# A minibinder for an Actinomycetota polymerase nucleotidyl transferase domain-containing protein

The surface covered by this minibinder comprises a helix bearing leucine, methionine and glutamate side chains, the loop leading into it, and a strand that runs into a short helical segment. It belongs to a polymerase nucleotidyl transferase domain-containing protein from Actinomycetota. All structures and binding outcomes here are computed predictions, not experimental measurements.

Target sequence: MAAPSSASELATIARKTDADVREARARLVSAVRAAHRAGMTQTEIATQIGRSQPEVSRLLHFHGTTPLARCLRARRAEVTKCIKEAGGSNVRVFGSVATGKDHQDSDIDLLFQMDHPMSLMELERLEARLETILGTSVDLVPDSAVAPYMRDRVLREAVPL

Starting binder: MRAEDFKRVLRRVAAEDPGQREHAERLLYRADREQAAGDTQLNVSEEGVIKGFGLTRRRFDELLR

This is the structural model for those sequences.
């Protein structure tokens, strides 16, 4: 019943190859996101990396793979629509879910731009609707509510949904 | 509303109305975040609070004292 060493070796090569591909992809995504944060347009990025603009857009958007991240991705359209209907735009993920360090009890931290002023009561109601959509705790933060000394860190972490 | 006034009202709602406690506490948390961002005037009206908590004007005025 001993497994052939060549079969075990093949499985090992496959796992290693898959890990190398994931790591290489992660390096590209990180570089693309950094370039975009620095002001490079998606068209400029596409030219520089030899890819199409639609592919650059996909690289820039949230790709998290933890259970909470998958939940958020599965409801991306509904979340985006909900915020847009409330007068918001530019939905981004930040915090532990954006960095892949989230746990079962983590909040989903969402950042967005208010296209017109929203009262605190309106913000609370929107947050509650998002919690219903996502089935977990949501911390919804407009850009203007980020404390000045934390702003650079939050905006660096933020990934478009 | 001034942040101080808003928080005074909401703290009393949380203390005096168990059915509204969670709602009031979420808004208090959001007010604290706005203040950490440098705002002393919050984007919420007295009428917004009255409507949002099902208060009368008289009750609101009592809570603000």

The binder has 65 residues, so every residue numbered above 100 is the target's. Each mutant is made from, and compared with, the baseline, meaning the best design so far.

## F6Y+R26Y+N43L

Phe6, in the binder's first helix, touches Leu120, and Arg26, in the second, forms a salt bridge with Glu124. Loop residue Asn43 rests against Ser119 and hydrogen-bonds to the backbones of Met118 and Leu120. Versus the baseline, this mutant is predicted to bind far worse. No reliable pose emerges, and no single mutation can be blamed.

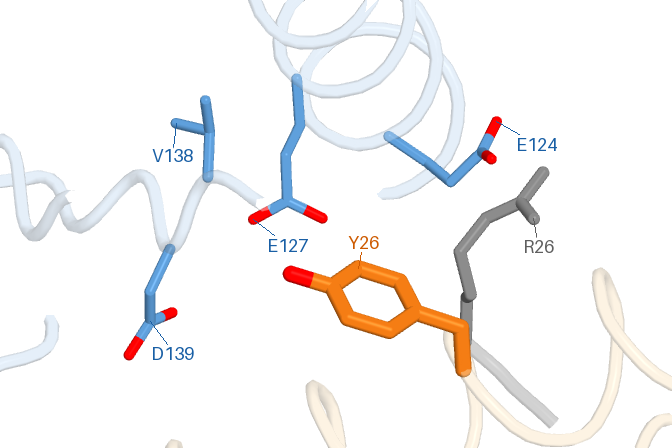
R26Y overlaid on the baseline pose near Glu124, Glu127, Val138 and Asp139, with the old side chain gray, the new one orange and target residues blue. These views use one predicted model apiece and draw its polar contacts as dashes; only those that persist from model to model count as bonds in the text.

## N43E

Asn43, lying along Met118, Ser119 and Leu120, becomes glutamate. Taken on its own, N43E appears to strongly disfavor predicted binding. The mutant cannot be placed with confidence; added negative charge may suit this acidic surface poorly.

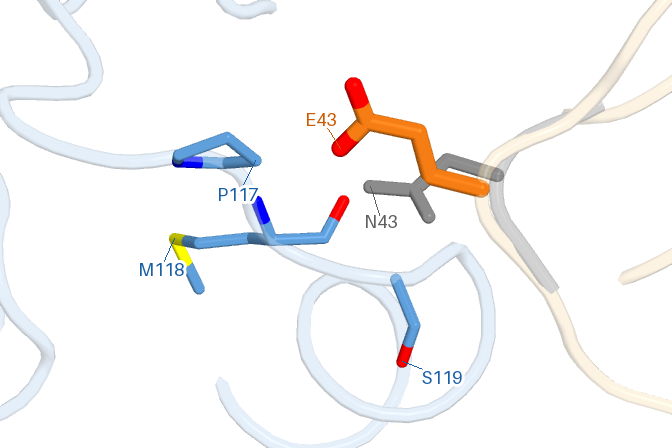
N43E overlaid on the baseline pose near Pro117, Met118 and Ser119.

## R30E+R33Q+E34Q

In the second helix, Arg30 pairs with Glu127, Arg33 pairs with Asp139, and Glu34 touches Leu120. Predicted affinity goes down sharply. The pose is uncertain, but removing two salt bridges and putting an acid near Glu127 are plausible causes.

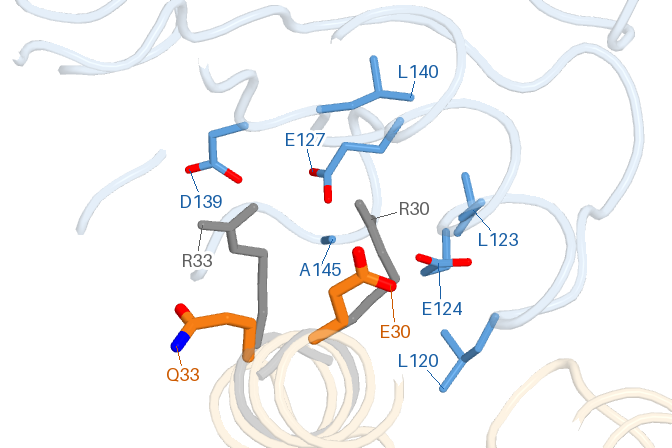
R30E and R33Q overlaid on the baseline pose near Leu120, Glu127 and Asp139.

## R30M

Besides pairing with Glu127, Arg30 contacts Leu120 and Leu123 and hydrogen-bonds to the Leu140 backbone. The computed affinity of the methionine mutant comes out behind the baseline. No dependable pose results, perhaps because this baseline relies on polar contacts that methionine cannot supply.

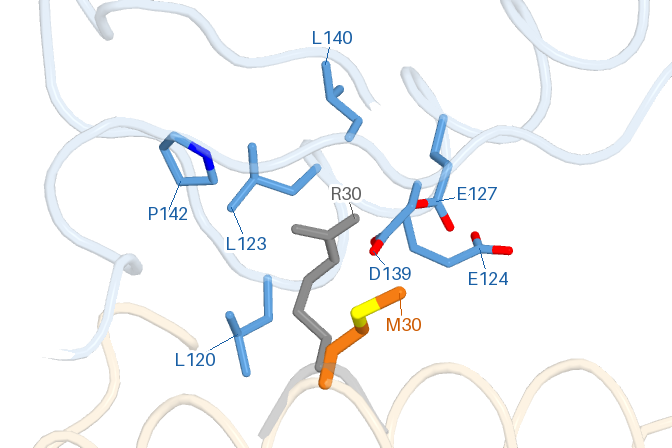
R30M overlaid on the baseline pose near Leu123, Glu127 and Leu140.

## R26N

Arg26 lies against Glu124 and pairs with its charge. With asparagine there, modelled binding suffers badly. The geometry is unresolved, though a short, neutral amide would be expected to forfeit the salt bridge.

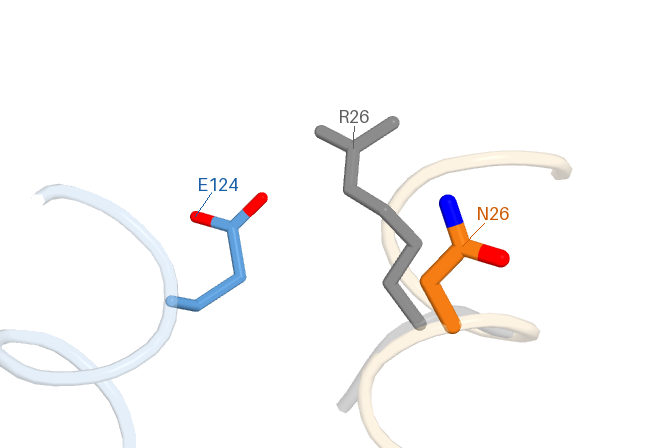
R26N overlaid on the baseline pose beside Glu124.

## H23K

His23, in the second helix, rests against Glu124. Versus the baseline, H23K is predicted to bind far better, and it is carried forward. Lys23 only grazes Met121 and Glu124, so direct contacts do not explain the gain. Longer-range attraction to the target's acidic helix may contribute.

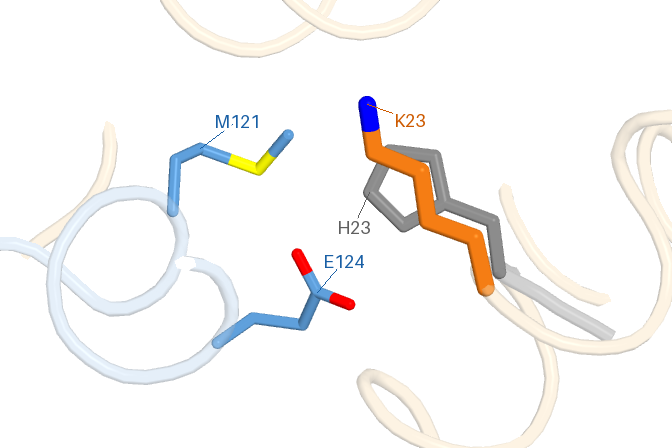
H23K beside Met121 and Glu124.

## L27V+R30Y+N43L

Leu27, in the second helix, contacts Leu120, Met121 and Glu124; Arg30 pairs with Glu127, and Asn43 bonds to the target's backbone. Together, these mutations appear to strongly disfavor predicted binding. Both packing and polar contacts may be disturbed, but there is no trustworthy pose and the effects cannot be separated.

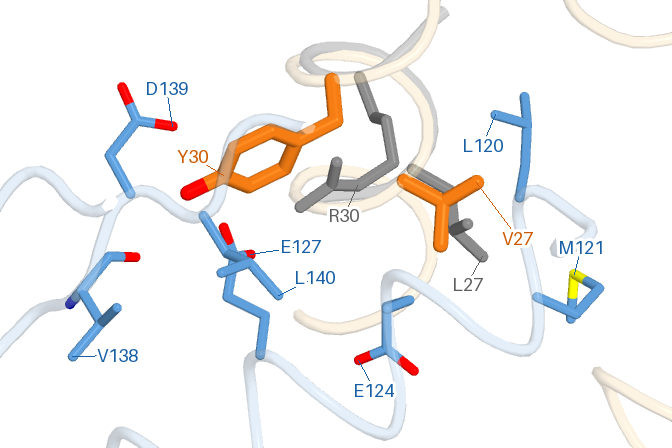
R30Y and L27V overlaid on the baseline pose near Leu120, Met121 and Glu127.

## R30M alongside Lys23

Arg30, still engaging Glu127, Leu120, Leu123 and Leu140, again becomes methionine. Predicted affinity goes up, and Met30 joins the baseline. It lies against Leu123, Glu124 and Glu127. Meanwhile Lys23 settles onto Glu124, Arg26 gains a salt bridge with Glu131, and Glu34 eases away from Leu120.

The same mutation thus has opposite effects in two backgrounds. Possibly Lys23 supplies enough positive charge to free position 30 for a flexible, nonpolar side chain.

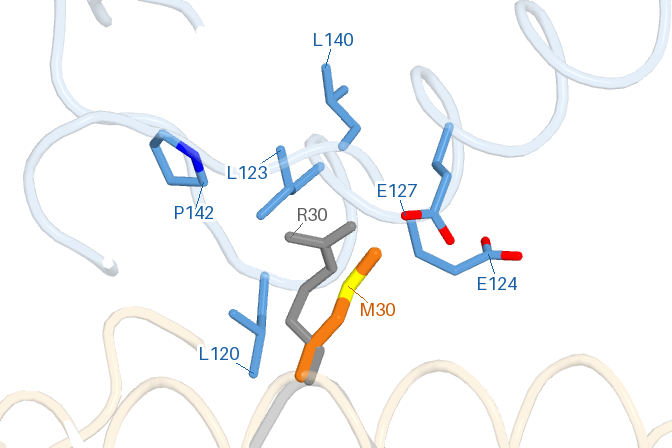
R30M among Leu120, Leu123, Glu124 and Glu127.

## K23V+E34Y+N43Q

Lys23 touches Glu124, Glu34 skims Leu120, Pro142 and Ala145, and Asn43 bonds to Met118 and Leu120. The mutant's computed affinity comes out far behind the baseline. Yet Val23 still touches Glu124, Gln43 makes backbone bonds to Met118 and Leu120, and Tyr34 contacts Leu120, Leu123, Pro142 and Ala145. These contacts do not explain the loss; the missing lysine charge is one candidate.

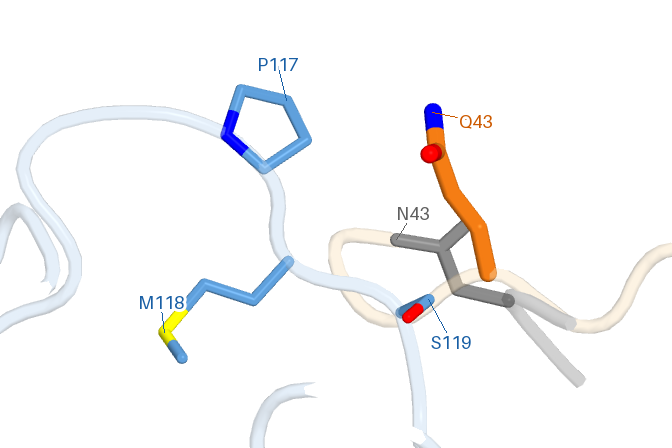
N43Q beside Pro117, Met118 and Ser119.

## G48E

Gly48, in the third helix, makes only glancing contact with Met121. With glutamate there, modelled binding is essentially unaffected, and the baseline stands. Glu48 hydrogen-bonds to Ser119 and Glu34 regains Leu120, but the new bond may merely repay the cost of displacing water.

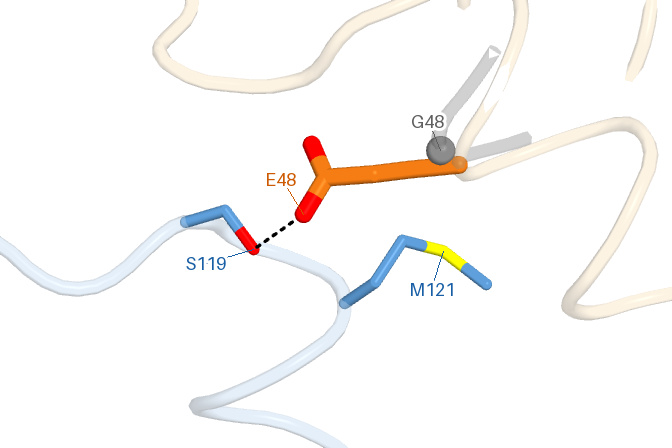
G48E beside Ser119 and Met121.

## A36G

Ala36, late in the second helix, brushes Ala147 and Pro148. The mutant is predicted to bind about as well as the baseline and is not kept. Gly36 has no persistent target contact, suggesting that the methyl group contributes little.

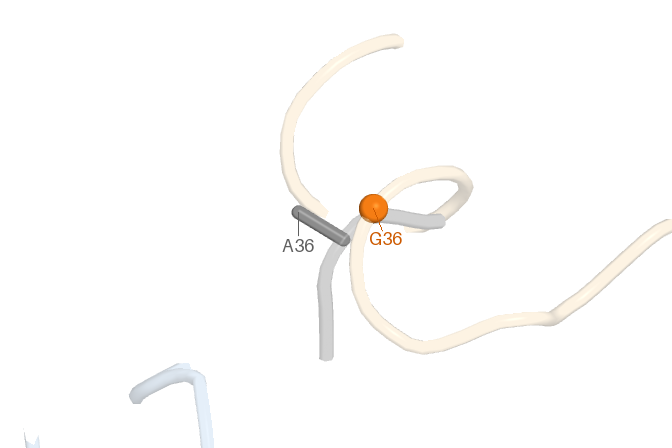
A36G, with no target residue close enough to be drawn.

## M30Y

Met30 lies against Leu123, Glu124 and Glu127. Taken on its own, M30Y appears to strongly disfavor predicted binding. No reliable pose is found; a rigid, bulky ring may fit poorly where slimmer side chains are accommodated.

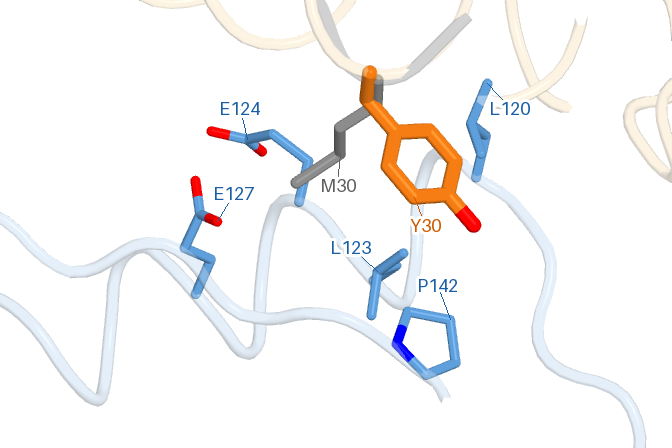
M30Y overlaid on the baseline pose near Leu123, Glu124 and Glu127.

## K23P+A37S+N43F

Lys23 contacts Glu124, Ala37 in the same helix touches Ala145, and Asn43 follows the backbone around Ser119. Predicted affinity goes down steeply, leaving the pose uncertain. Proline removes a charge and may distort the helix, although its share of the loss is unknown.

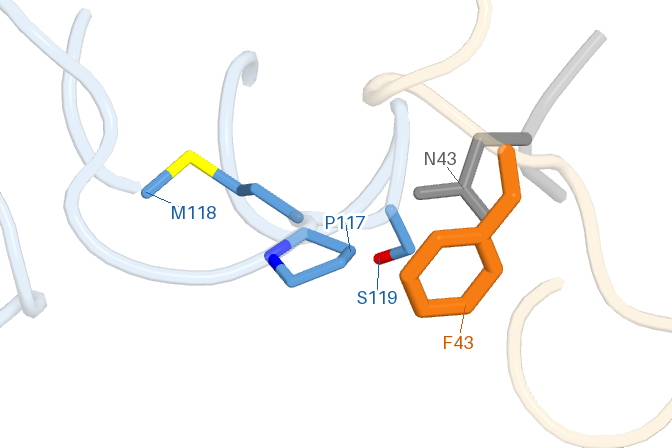
N43F beside Pro117, Met118 and Ser119.

## M30E+R33F+A36L

Met30 sits against the target's acidic helix, and Ala36 grazes Ala147 and Pro148. Arg33 pairs with Asp139, bonds to the Leu140 backbone and touches Val141 and Ala145. Set against the baseline, computed affinity comes out far behind. The mutant has no convincing placement. Repulsion at position 30 and loss of the Asp139 salt bridge could both contribute.

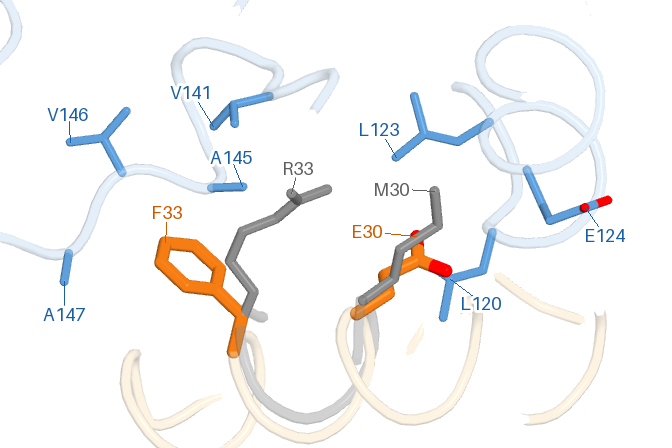
R33F and M30E overlaid on the baseline pose near Glu124, Val141 and Ala145.

## Y29R+D39R+G48E

Tyr29, in the second helix, hydrogen-bonds to Asp139. Loop residue Asp39 has no lasting target contact, and Gly48 skims Met121. Modelled binding improves, and all three mutations enter the baseline.

Arg29 forms salt bridges with Glu127 and Asp139, Arg39 bonds to the Ser144 backbone, and Glu48 bonds to Ser119, while Arg33 loses its bond to Leu140. Since G48E alone is about neutral, the gain probably involves one or both arginines, whose charge complements this surface.

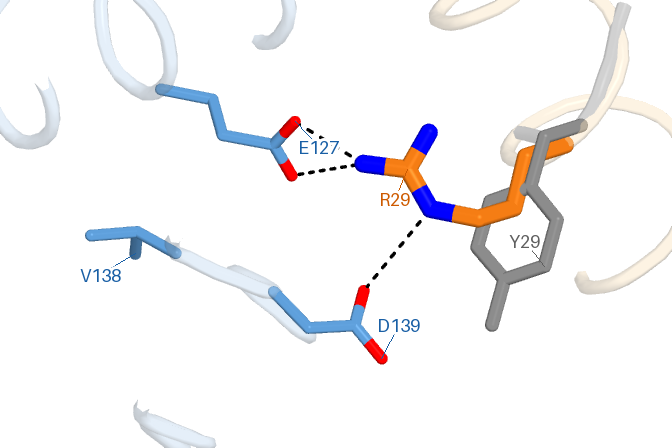
Y29R beside Glu127, Val138 and Asp139.

## E22R+M30I+N43Y

Glu22, in the second helix, sits near the like-charged Glu131. Met30 contacts Leu123, Glu124 and Glu127, and Asn43 bonds to Met118 and Leu120. The mutant is predicted to bind about as well as the baseline, which is retained.

Arg22 pairs with Glu131, and Ile30 contacts Leu120, Leu123 and Glu124. Tyr43 lies over Pro117, Met118 and Ser119, keeping the Leu120 backbone bond but losing the one to Met118. Arg33 regains Leu140, and Glu34 touches Leu120. Gains and losses may cancel, or each may be small.

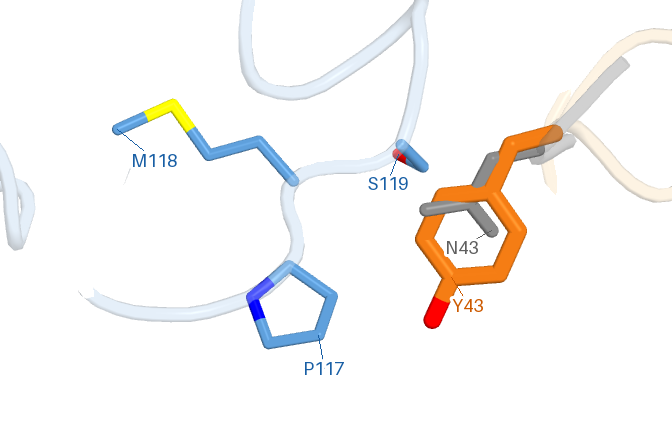
N43Y beside Pro117, Met118 and Ser119.

## N43R

Asn43, hydrogen-bonded to Met118 and Leu120, becomes arginine. Taken on its own, N43R appears neutral for predicted binding and is not kept. Arg43 preserves the backbone bond to Leu120 and lies along Pro117, Met118 and Ser119, packing that may offset the lost Met118 bond.

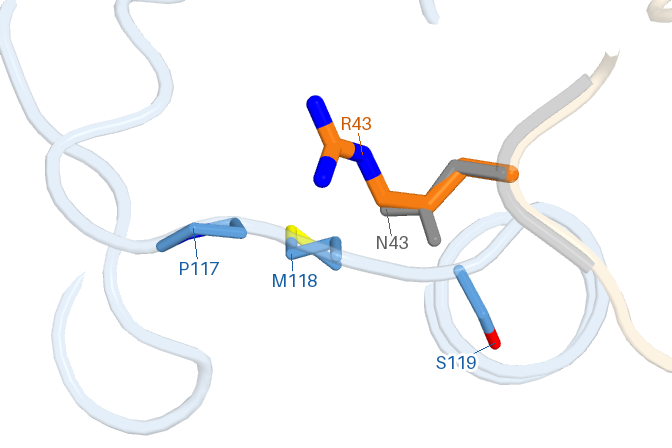
N43R beside Pro117, Met118 and Ser119.

## The resulting design

The best design carries H23K+Y29R+R30M+D39R+G48E. It is predicted to bind far better than the start, with a confidently modelled interface.

Final binder: MRAEDFKRVLRRVAAEDPGQREKAERLLRMADREQAAGRTQLNVSEEEVIKGFGLTRRRFDELLR

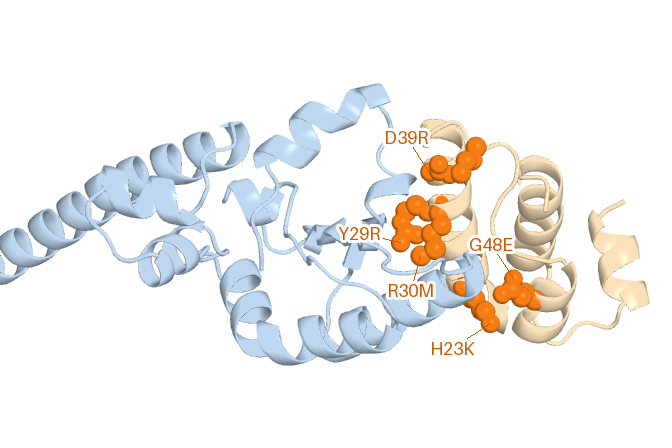
The whole final complex, with the target pale blue, the binder pale orange and side chains that differ from the start as orange spheres.

## What this target wants from a binder

The predictions favor positive charge along the binder's second helix: Lys23 near Glu124, Arg26 reaching Glu124, Glu127 and Glu131, Arg29 between Glu127 and Asp139, and Arg33 on Asp139. With Lys23 present, they prefer methionine at position 30, against Leu123.

Nonpolar Phe6, Leu27, Leu42, Val44 and Phe53 cover the target's Leu120 and Met121, and Ala37 meets Ala145, though none is varied alone. Position 43 supplies a backbone bond to Leu120 and, in the final background, accepts arginine as well as asparagine. Arg39 and Glu48 add hydrogen bonds of unproven individual benefit.

The predictions argue against asparagine at 26, tyrosine at 30 and glutamate at 43, and against combinations that make position 30 acidic while removing Arg33. Extra contacts do not guarantee better predicted binding, and a mutation that loses in one background may deserve another test once its neighbors change.